# Tuning an antibody against a RidA family protein

The target was a RidA family protein from Chloroflexota: MSNVMRQALFADLVFNEEGQPAKVVYIGTVPHYAIPDGDFLRHVEAEYVDRQIVTRLQERILAMRDIVTEGVIHMLGQEDLFTRASIEHAIEHMDRILEPGNVDVDEFRAALWMLKFRAIVNVHGDVVRLEVPGWEDEG

The starting binder was an antibody Fv: VH: EVQLLESGGGLVQPGGSLRLSCAASGFKFSFSATSWVRQAPGKGLEWVSAIYNYSGRTYYADSVKGRFTISRDNSKNTLYLQMNSLRAEDTAVYYCAKKPGHSYYWGQGTLVTVSS VL: DIQMTQSPSSLSASVGDRVTITCRASQSIRTYLNWYQQKPGKAPKLLIYAASALESGVPSRFSGSGSGTDFTLTISSLQPEDFATYYCQQDYNAPSITFGQGTKVEIK

Predicted structure:
């Protein structure tokens, strides 16, 4: 399905460096993040921001592969070799989230909201960091 | 539309037990936490317990640890709160709340009265 | 746990008044702070999330500010339907949620 980027993949998860949310607005049929810049809003196409977030998220997950894999297995309640291999494969190919039909965007966002995830952007829409409170203390 | 409906409240004597249910509909998330929050008459909101729906990992406020047990049945999309060794201070309206995004969705609440 | 302290615990005000309610967290919660309104017999209703973001359908007379440990809810011109109890709530620690004790806004 070529419904690519007609949704902002990280709606309600994008914030400026001051912790203010960048709400989603549509210009025509194209979603944008409206990034607060003082009294102004800077509109950046969601695809530009979303690609950077996916790339950074994948890099971070790959760096912590074993911890993330064990966490997902625990969340799924399954511990077997096939499940582990499938999770590891999904991590390695996470950049495919931008391709049509590969993931339920609503479920993906729900998982990130559970983690208190935020993507921090500057006023140009460049991702400066990803933020997960209590990451080091997540039991 | 997400809808939450609590049930199972009622009058019970101190030391008694009661099980609350929260039925959810319009929800399609596998990865969410669902909470019980209570409010004693004329008092503020107090978080009681939470469960990660997928993993089943549970968390409790200190005031209820060892007495209350949260659980869920994902096939029925239903959350439970088993309340044992009830005390007068447990008298409250009990809400279930689910956070599929930045907003919590709340049920209407169910009243639990612990009284002789 | 993170403790949330609201001030004042109650206030009396007239329609049209500017009302300010404050909330302090025992440690930094960045902007992971929500404000709720609750009327008797009803479930809480979200007004403000992320300290300053207005929830959809909430009138613009409500505003939130602050970060770190100190937060403010402001009602710029109180309306009859705004007489209610208001709660701040931290959303920083998963999965727990911690509320302030509430601020009751009453008609003078």
């Amino acid at each position: 399905m070529s419904n690519v980027m007609r949704q902002a993949l990280f709606a309600d998860l994008v914030f400026n460096e001051e912790g203010q949310p960048a709400k989603v607005v549509y210009i025509g049929t194209v979603p944008h993040y409206a990034i607060p810049d003082g009294d102004f809003l800077r509109h950046v196409e969601a695809e530009y921001v979303d690609r950077q977030i996916v790339t950074r998220l994948q890099e971070r997950i790959l760096a912590m592969r074993d911890i993330v894999t064990e966490g997902v297995i625990h969340m799924l309640g399954q511990e077997d070799l096939f499940t582990r291999a499938s999770i590891e494969h999904a991590i390695e190919h996470m950049d495919r989230i931008l391709e049509p039909g590969n993931v339920d965007v609503d479920e993906f966002r729900a998982a990130l909201w559970m983690l208190k995830f935020r993507a921090i952007v500057n006023v140009h829409g460049d991702v400066v960091r990803l933020e997960v409170p209590g990451w080091e203390d997540e039991g | 539309e997400v809808q939450l409906l609590e049930s199972g409240g009622g009058l019970v004597q101190p030391g008694g037990s009661l099980r609350l249910s929260c039925a959810a509909s319009g929800f399609k998330f596998s990865f969410s936490a669902t909470s019980w929050v209570r409010q004693a008459p004329g008092k503020g909101l107090e978080w009681v317990s939470a469960i990660y729906n997928y993993s089943g990992r549970t968390y409790y406020a200190d005031s209820v640890k060892g007495r209350f047990t949260i659980s869920r049945d994902n096939s029925k999309n239903t959350l439970y709160l088993q309340m044992n060794s009830l005390r007068a201070e447990d008298t409250a309206v009990y809400y279930c709340a689910k956070k599929p995004g930045h907003s919590y969705y709340w049920g209407q609440g169910t009243l639990v009265t612990v009284s002789s | 746990d993170i403790q949330m302290t609201q001030s004042p615990s109650s206030l009396s005000a007239s329609v049209g008044d500017r009302v300010t309610i404050t909330c302090r967290a025992s440690q930094s919660i960045r902007t992971y702070l929500n404000w709720y309104q609750q009327k008797p017999g009803k479930a809480p209703k979200l007004l403000i999330y992320a300290a300053s973001a207005l929830e959809s359908g909430v009138p613009s007379r409500f505003s939130g500010s602050g970060s770190g440990t100190d937060f403010t809810l402001t009602i710029s011109s109180l309306q009859p339907e705004d007489f209610a109890t208001y709660y701040c709530q931290q959303d920083y620690n998963a999965p727990s949620i911690t509320f302030g004790q509430g601020t009751k806004v009453e008609i003078k």

Binder residues are marked heavy or light, with numbering sequential along each chain. Every structure and outcome here was computed, and none was measured in a lab.

The heavy chain faced a largely hydrophobic, helical patch around target M75, L76, A111 and M114. The light chain covered the target loop at G19 and P21 and a charged area formed by target K116, R118 and E131. The starting design was the first running best.

## Heavy CDR2 and the light-chain loops

Step 1 made heavy R57L, replacing an arginine that hydrogen-bonded to target H74. The substitution was predicted to reduce affinity sharply. The variant could not be placed reliably on the target. Losing the hydrogen bond may have mattered in this setting.

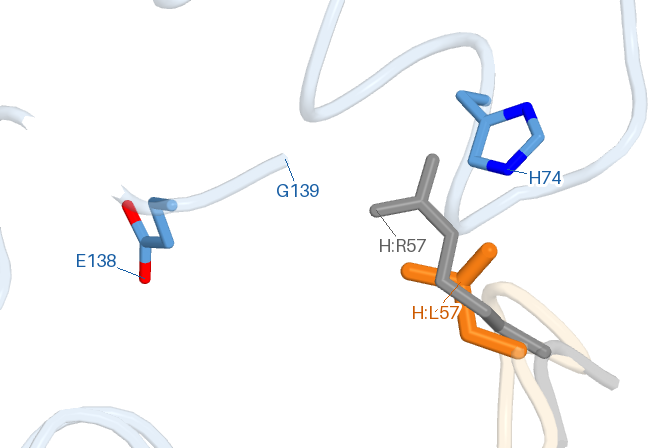
Heavy R57L overlaid near target H74, E138 and G139, with the old side chain gray, the new one orange and target residues blue. Each close-up shows one of several predicted models, with close polar atoms joined by dashes; the description keeps to bonds found in a majority of the models.

Step 2 combined heavy G101W with light Y32W/S52R. Heavy G101 grazed target W113, and light S52 grazed target Q20 and P21. Light Y32 nestled among target K116, R118 and P133, hydrogen-bonding to R118, E131 and the K116 backbone. Predicted affinity stood far below that of the running best. No dependable complex emerged, perhaps because tryptophan could not reproduce the tyrosine's polar network.

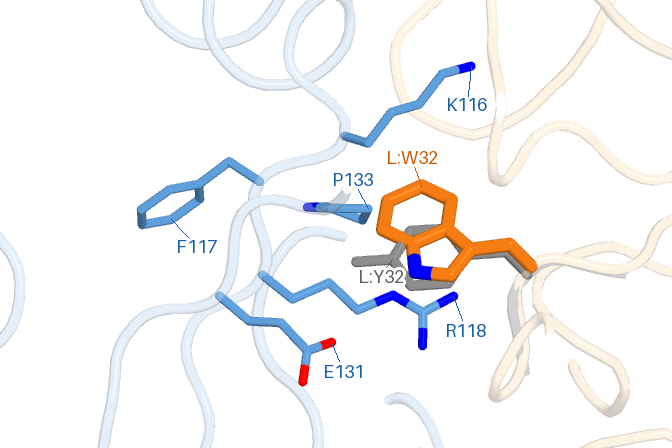
Light Y32W overlaid near target K116, R118, E131 and P133.

Step 3 tried heavy S55K/Y104D with light L54W. Heavy S55 lay against target H74 and M75, sharing a backbone hydrogen bond with the latter, while heavy Y104 had no stable contact. The light L54 backbone bonded to target K23. The computed change in binding was a large decrease. The pose was unresolved, though a long, charged lysine may have fitted poorly so near the target helix.

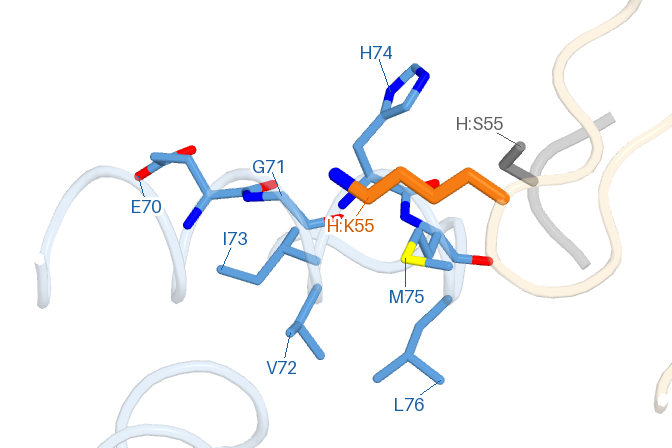
Heavy S55K overlaid beside target residues E70 through L76.

Step 4 made heavy Y52Q/S55D and light A53V, at positions touching target M114, H74 and M75, and P21, respectively. I read the prediction as a major loss for binding. With no trustworthy structure, one guess is that glutamine and aspartate were too polar for the methionine patch.

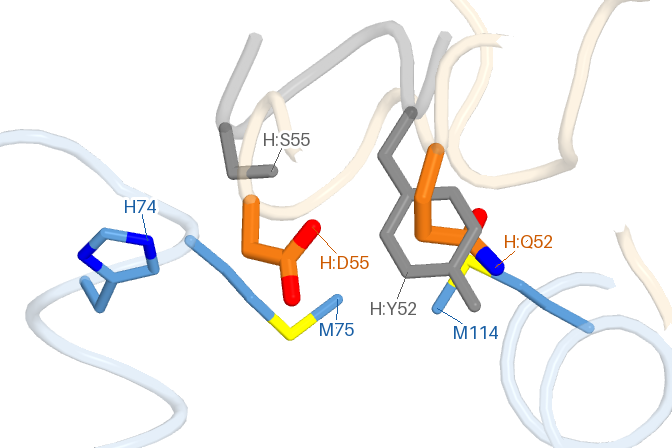
Heavy Y52Q/S55D overlaid near target H74, M75 and M114.

Step 5 tested heavy N53F, where the asparagine had no lasting target contact. This was modelled as an affinity-reducing change. The binding mode was uncertain, and the contacts did not explain the drop.

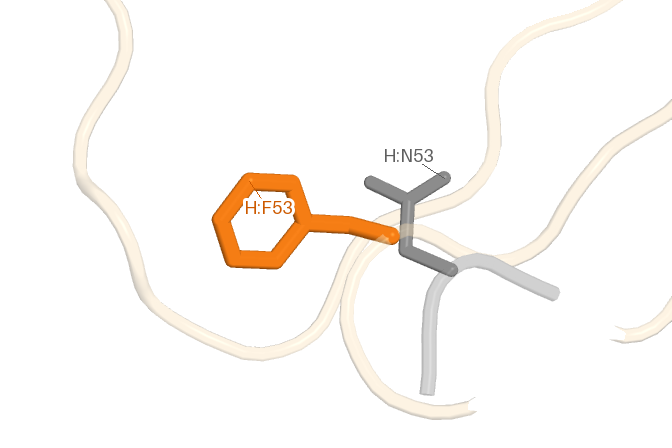
Heavy N53F, with no target residue close enough to draw.

Step 6 made light R30K/S52G/Y92K. Light R30 formed a salt bridge with target E131, light S52 skimmed target Q20 and P21, and light Y92 rested on target P133. Expected affinity fell below that of the running best. No clear pose was found. Lysine kept the arginine's charge but may have been a poor substitute for an aromatic ring against proline.

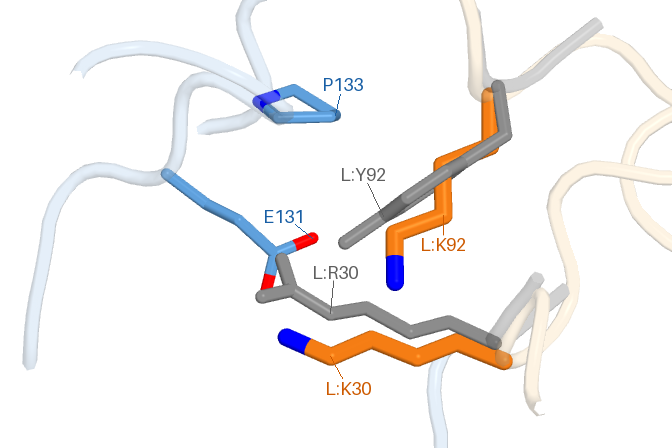
Light R30K/Y92K overlaid near target E131 and P133.

Step 7 paired heavy Y52F, beside target M114, with light R30Y/Y32F, where both old residues bonded to target E131. Predicted binding decreased steeply. New contacts could not be assigned, but removing the charge and hydroxyl facing that glutamate was a plausible cause.

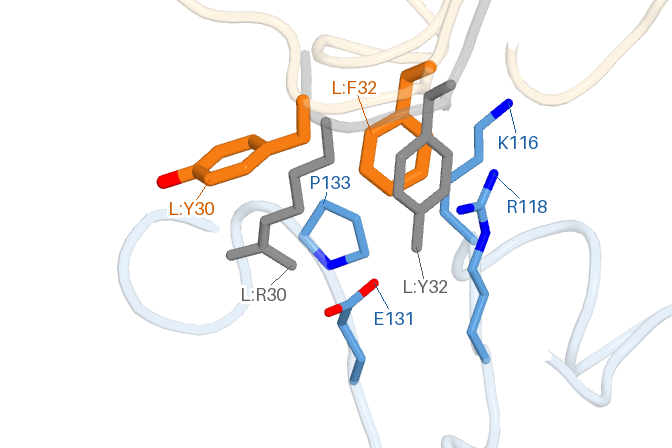
Light R30Y/Y32F overlaid near target K116, R118, E131 and P133.

## Heavy CDR2 and CDR3

Step 8 made heavy Y54F/R57N/G101D. The tyrosine leaned on target M75 and L76, the arginine bonded to target H74, and the glycine brushed target W113. The prediction amounted to a large loss for binding. The complex was poorly defined; aspartate may have been unwelcome near the tryptophan, though its effect was not isolated.

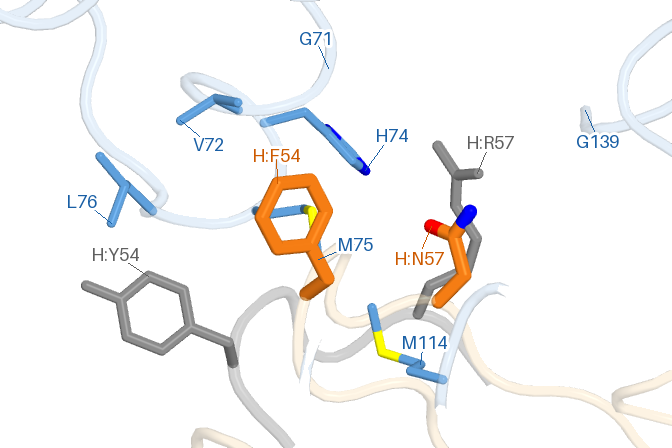
Heavy Y54F/R57N overlaid near target H74, M75, L76 and M114.

Step 9, still built on the starting design, made heavy R57L/P100T/G101P. Besides the arginine's bond to target H74, these positions offered only glancing contacts: heavy P100 with target A110 and W113, and heavy G101 with W113. The variant was predicted to enhance affinity and became the running best.

Heavy L57 now lay against target M75 and heavy P101 against target D12 and W113, while heavy T100 had no steady partner. Heavy K99 and light D91 added contacts with target K116, and light Y49 reached target P21. Heavy F31 and Y54 lost target M75, and F31 also lost target A111. Since heavy R57L alone had fared badly, shifting the proline probably reshaped CDR3 enough to accommodate or outweigh the leucine.

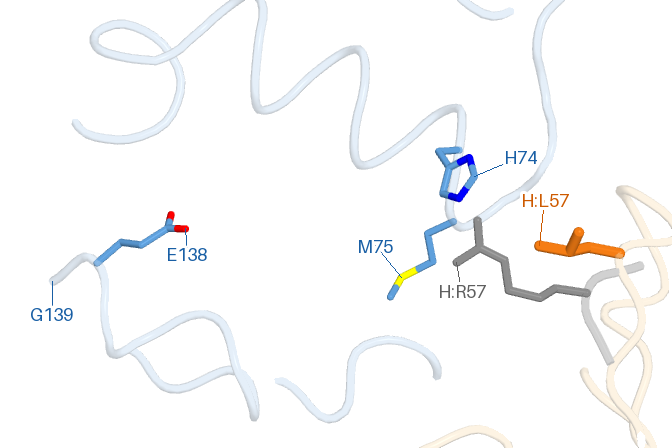
Heavy R57L near target H74, M75, E138 and G139.

## Around light CDR1

Step 10 combined heavy Y54F/L57E with light R30Q. Heavy Y54 now lacked a stable contact, heavy L57 touched target M75, and light R30 formed salt bridges with target E131 and E136. Modelled affinity stood well below that of the running best. No reliable pose resulted. Placing a charge beside methionine and removing one beside the glutamates could both have hurt.

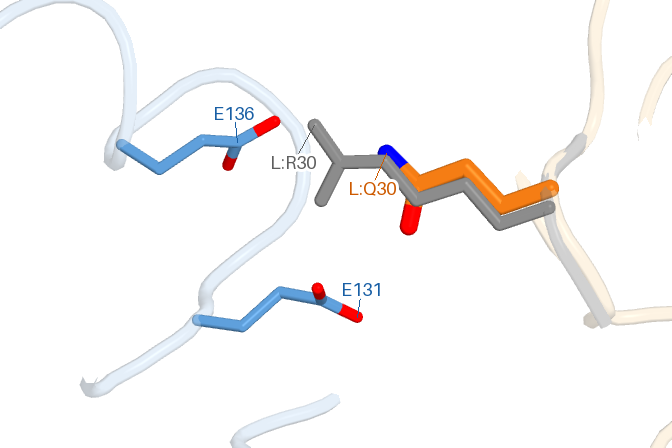
Light R30Q overlaid near target E131 and E136.

Step 11 made light Y32R alone. The tyrosine still sat against target K116, R118 and P133, bonding to E131 and the K116 backbone. The computed result was a large decrease in binding. The arginine's placement was unresolved, but it likely sacrificed the ring's fit while bringing positive charge toward target K116 and R118.

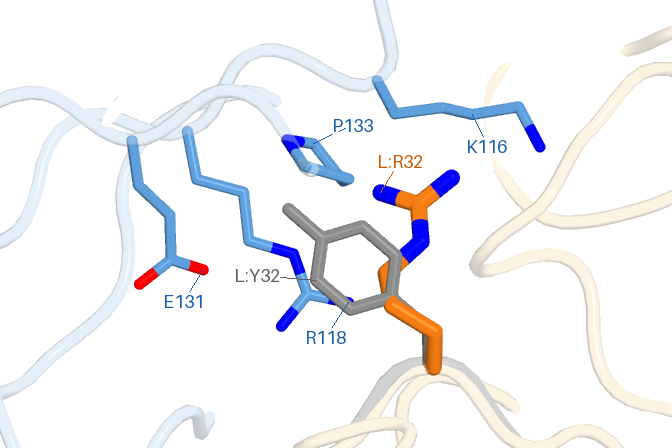
Light Y32R overlaid near target K116, R118, E131 and P133.

Step 12 joined heavy F31G to light T31I/Y49E. Heavy F31 touched target E107, light T31 hydrogen-bonded to target R118 and the G19 backbone, and light Y49 covered target P21. As I read the prediction, this was a severe loss. No convincing complex formed, and either the missing rings or the missing threonine hydroxyl could have been responsible.

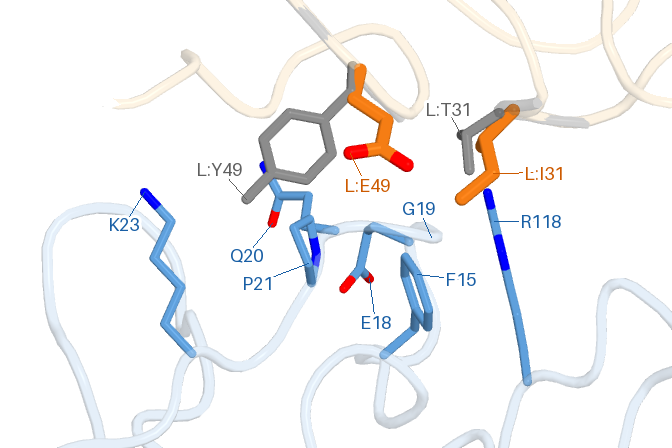
Light T31I/Y49E overlaid near target G19, P21 and R118.

## Heavy CDR2 and the methionine patch

Step 13 made heavy N53F/Y54G with light A94S. Neither heavy residue had a persistent contact, while light A94 touched target K116. The change was predicted to raise affinity and was carried forward.

Heavy F53 settled against target M75, A111 and M114. Heavy G54 only brushed target M75, light S94 only brushed target K116, and heavy K28 lost its salt bridge to target D104. Phenylalanine suits such a greasy patch, yet it had hurt in step 5. Removing the neighboring tyrosine may have given it room, although light A94S or the step 9 substitutions could also have contributed.

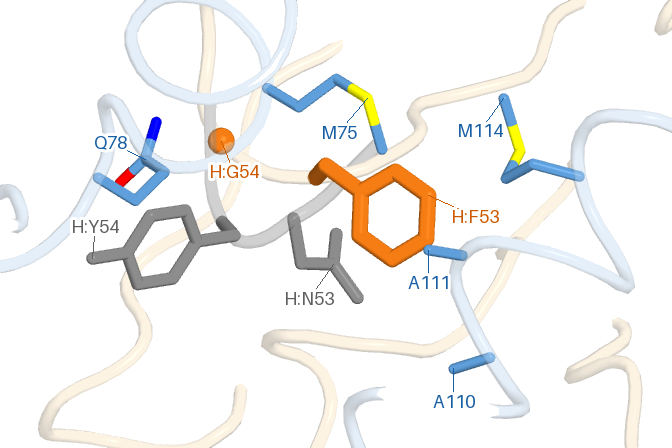
Heavy N53F/Y54G near target M75, A111 and M114, with the old binder overlaid on the new pose.

Step 14 made heavy S55G, replacing a serine that no longer had a steady contact. Predicted affinity rose above that of the running best, and the substitution was kept. The glycine hardly met target M75, but heavy F31 gained contacts with target A111 and M114, and heavy K28 formed a salt bridge with target E107. The benefit was probably indirect, with glycine's backbone freedom letting nearby residues settle.

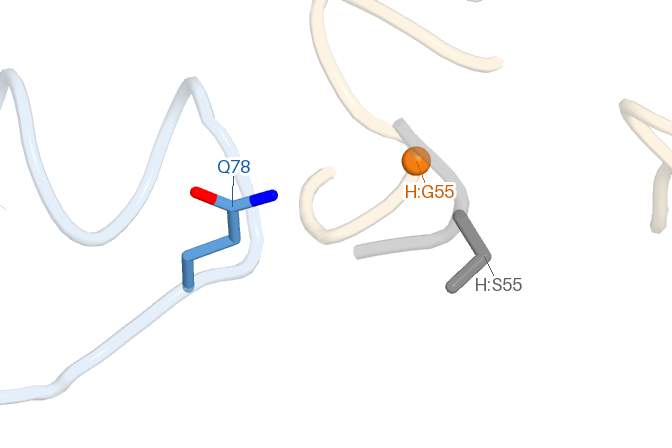
Heavy S55G near target Q78.

## The whole interface

The best design carried heavy N53F/Y54G/S55G/R57L/P100T/G101P and light A94S, and was predicted to bind far better than the start, with a confidently modelled interface: VH: EVQLLESGGGLVQPGGSLRLSCAASGFKFSFSATSWVRQAPGKGLEWVSAIYFGGGLTYYADSVKGRFTISRDNSKNTLYLQMNSLRAEDTAVYYCAKKTPHSYYWGQGTLVTVSS VL: DIQMTQSPSSLSASVGDRVTITCRASQSIRTYLNWYQQKPGKAPKLLIYAASALESGVPSRFSGSGSGTDFTLTISSLQPEDFATYYCQQDYNSPSITFGQGTKVEIK

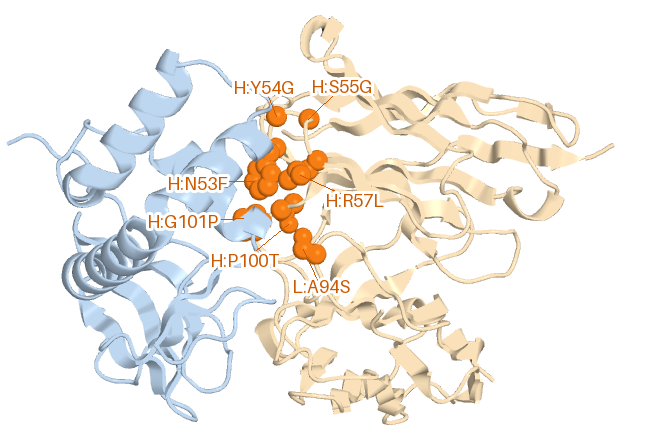
The final complex, with the target pale blue, the binder pale orange and side chains that differ from the start as orange spheres.

On the helical patch, the predictions favored hydrophobic side chains: heavy F31 and F53 against target A111 and M114, and heavy L57 against target H74 and M75. These came with glycines at heavy 54 and 55, the former sharing a backbone hydrogen bond with target M75, and with heavy P101 against target D12 and W113. Context mattered, since heavy N53F and R57L each lowered predicted affinity alone.

On the light chain, the predictions favored keeping the original chemistry: positive R30 for target E131, negative D91 for target K116, hydrogen-bonding T31 for target G19 and R118, and aromatic Y49 and Y92 for target P21 and P133. Light Y32, supplying both a ring and a hydroxyl, had the most direct support because it was also substituted alone. The predictions argued against replacing it and, less directly, against stripping away its neighbors' polar bonds or introducing new charges beside the target's methionines.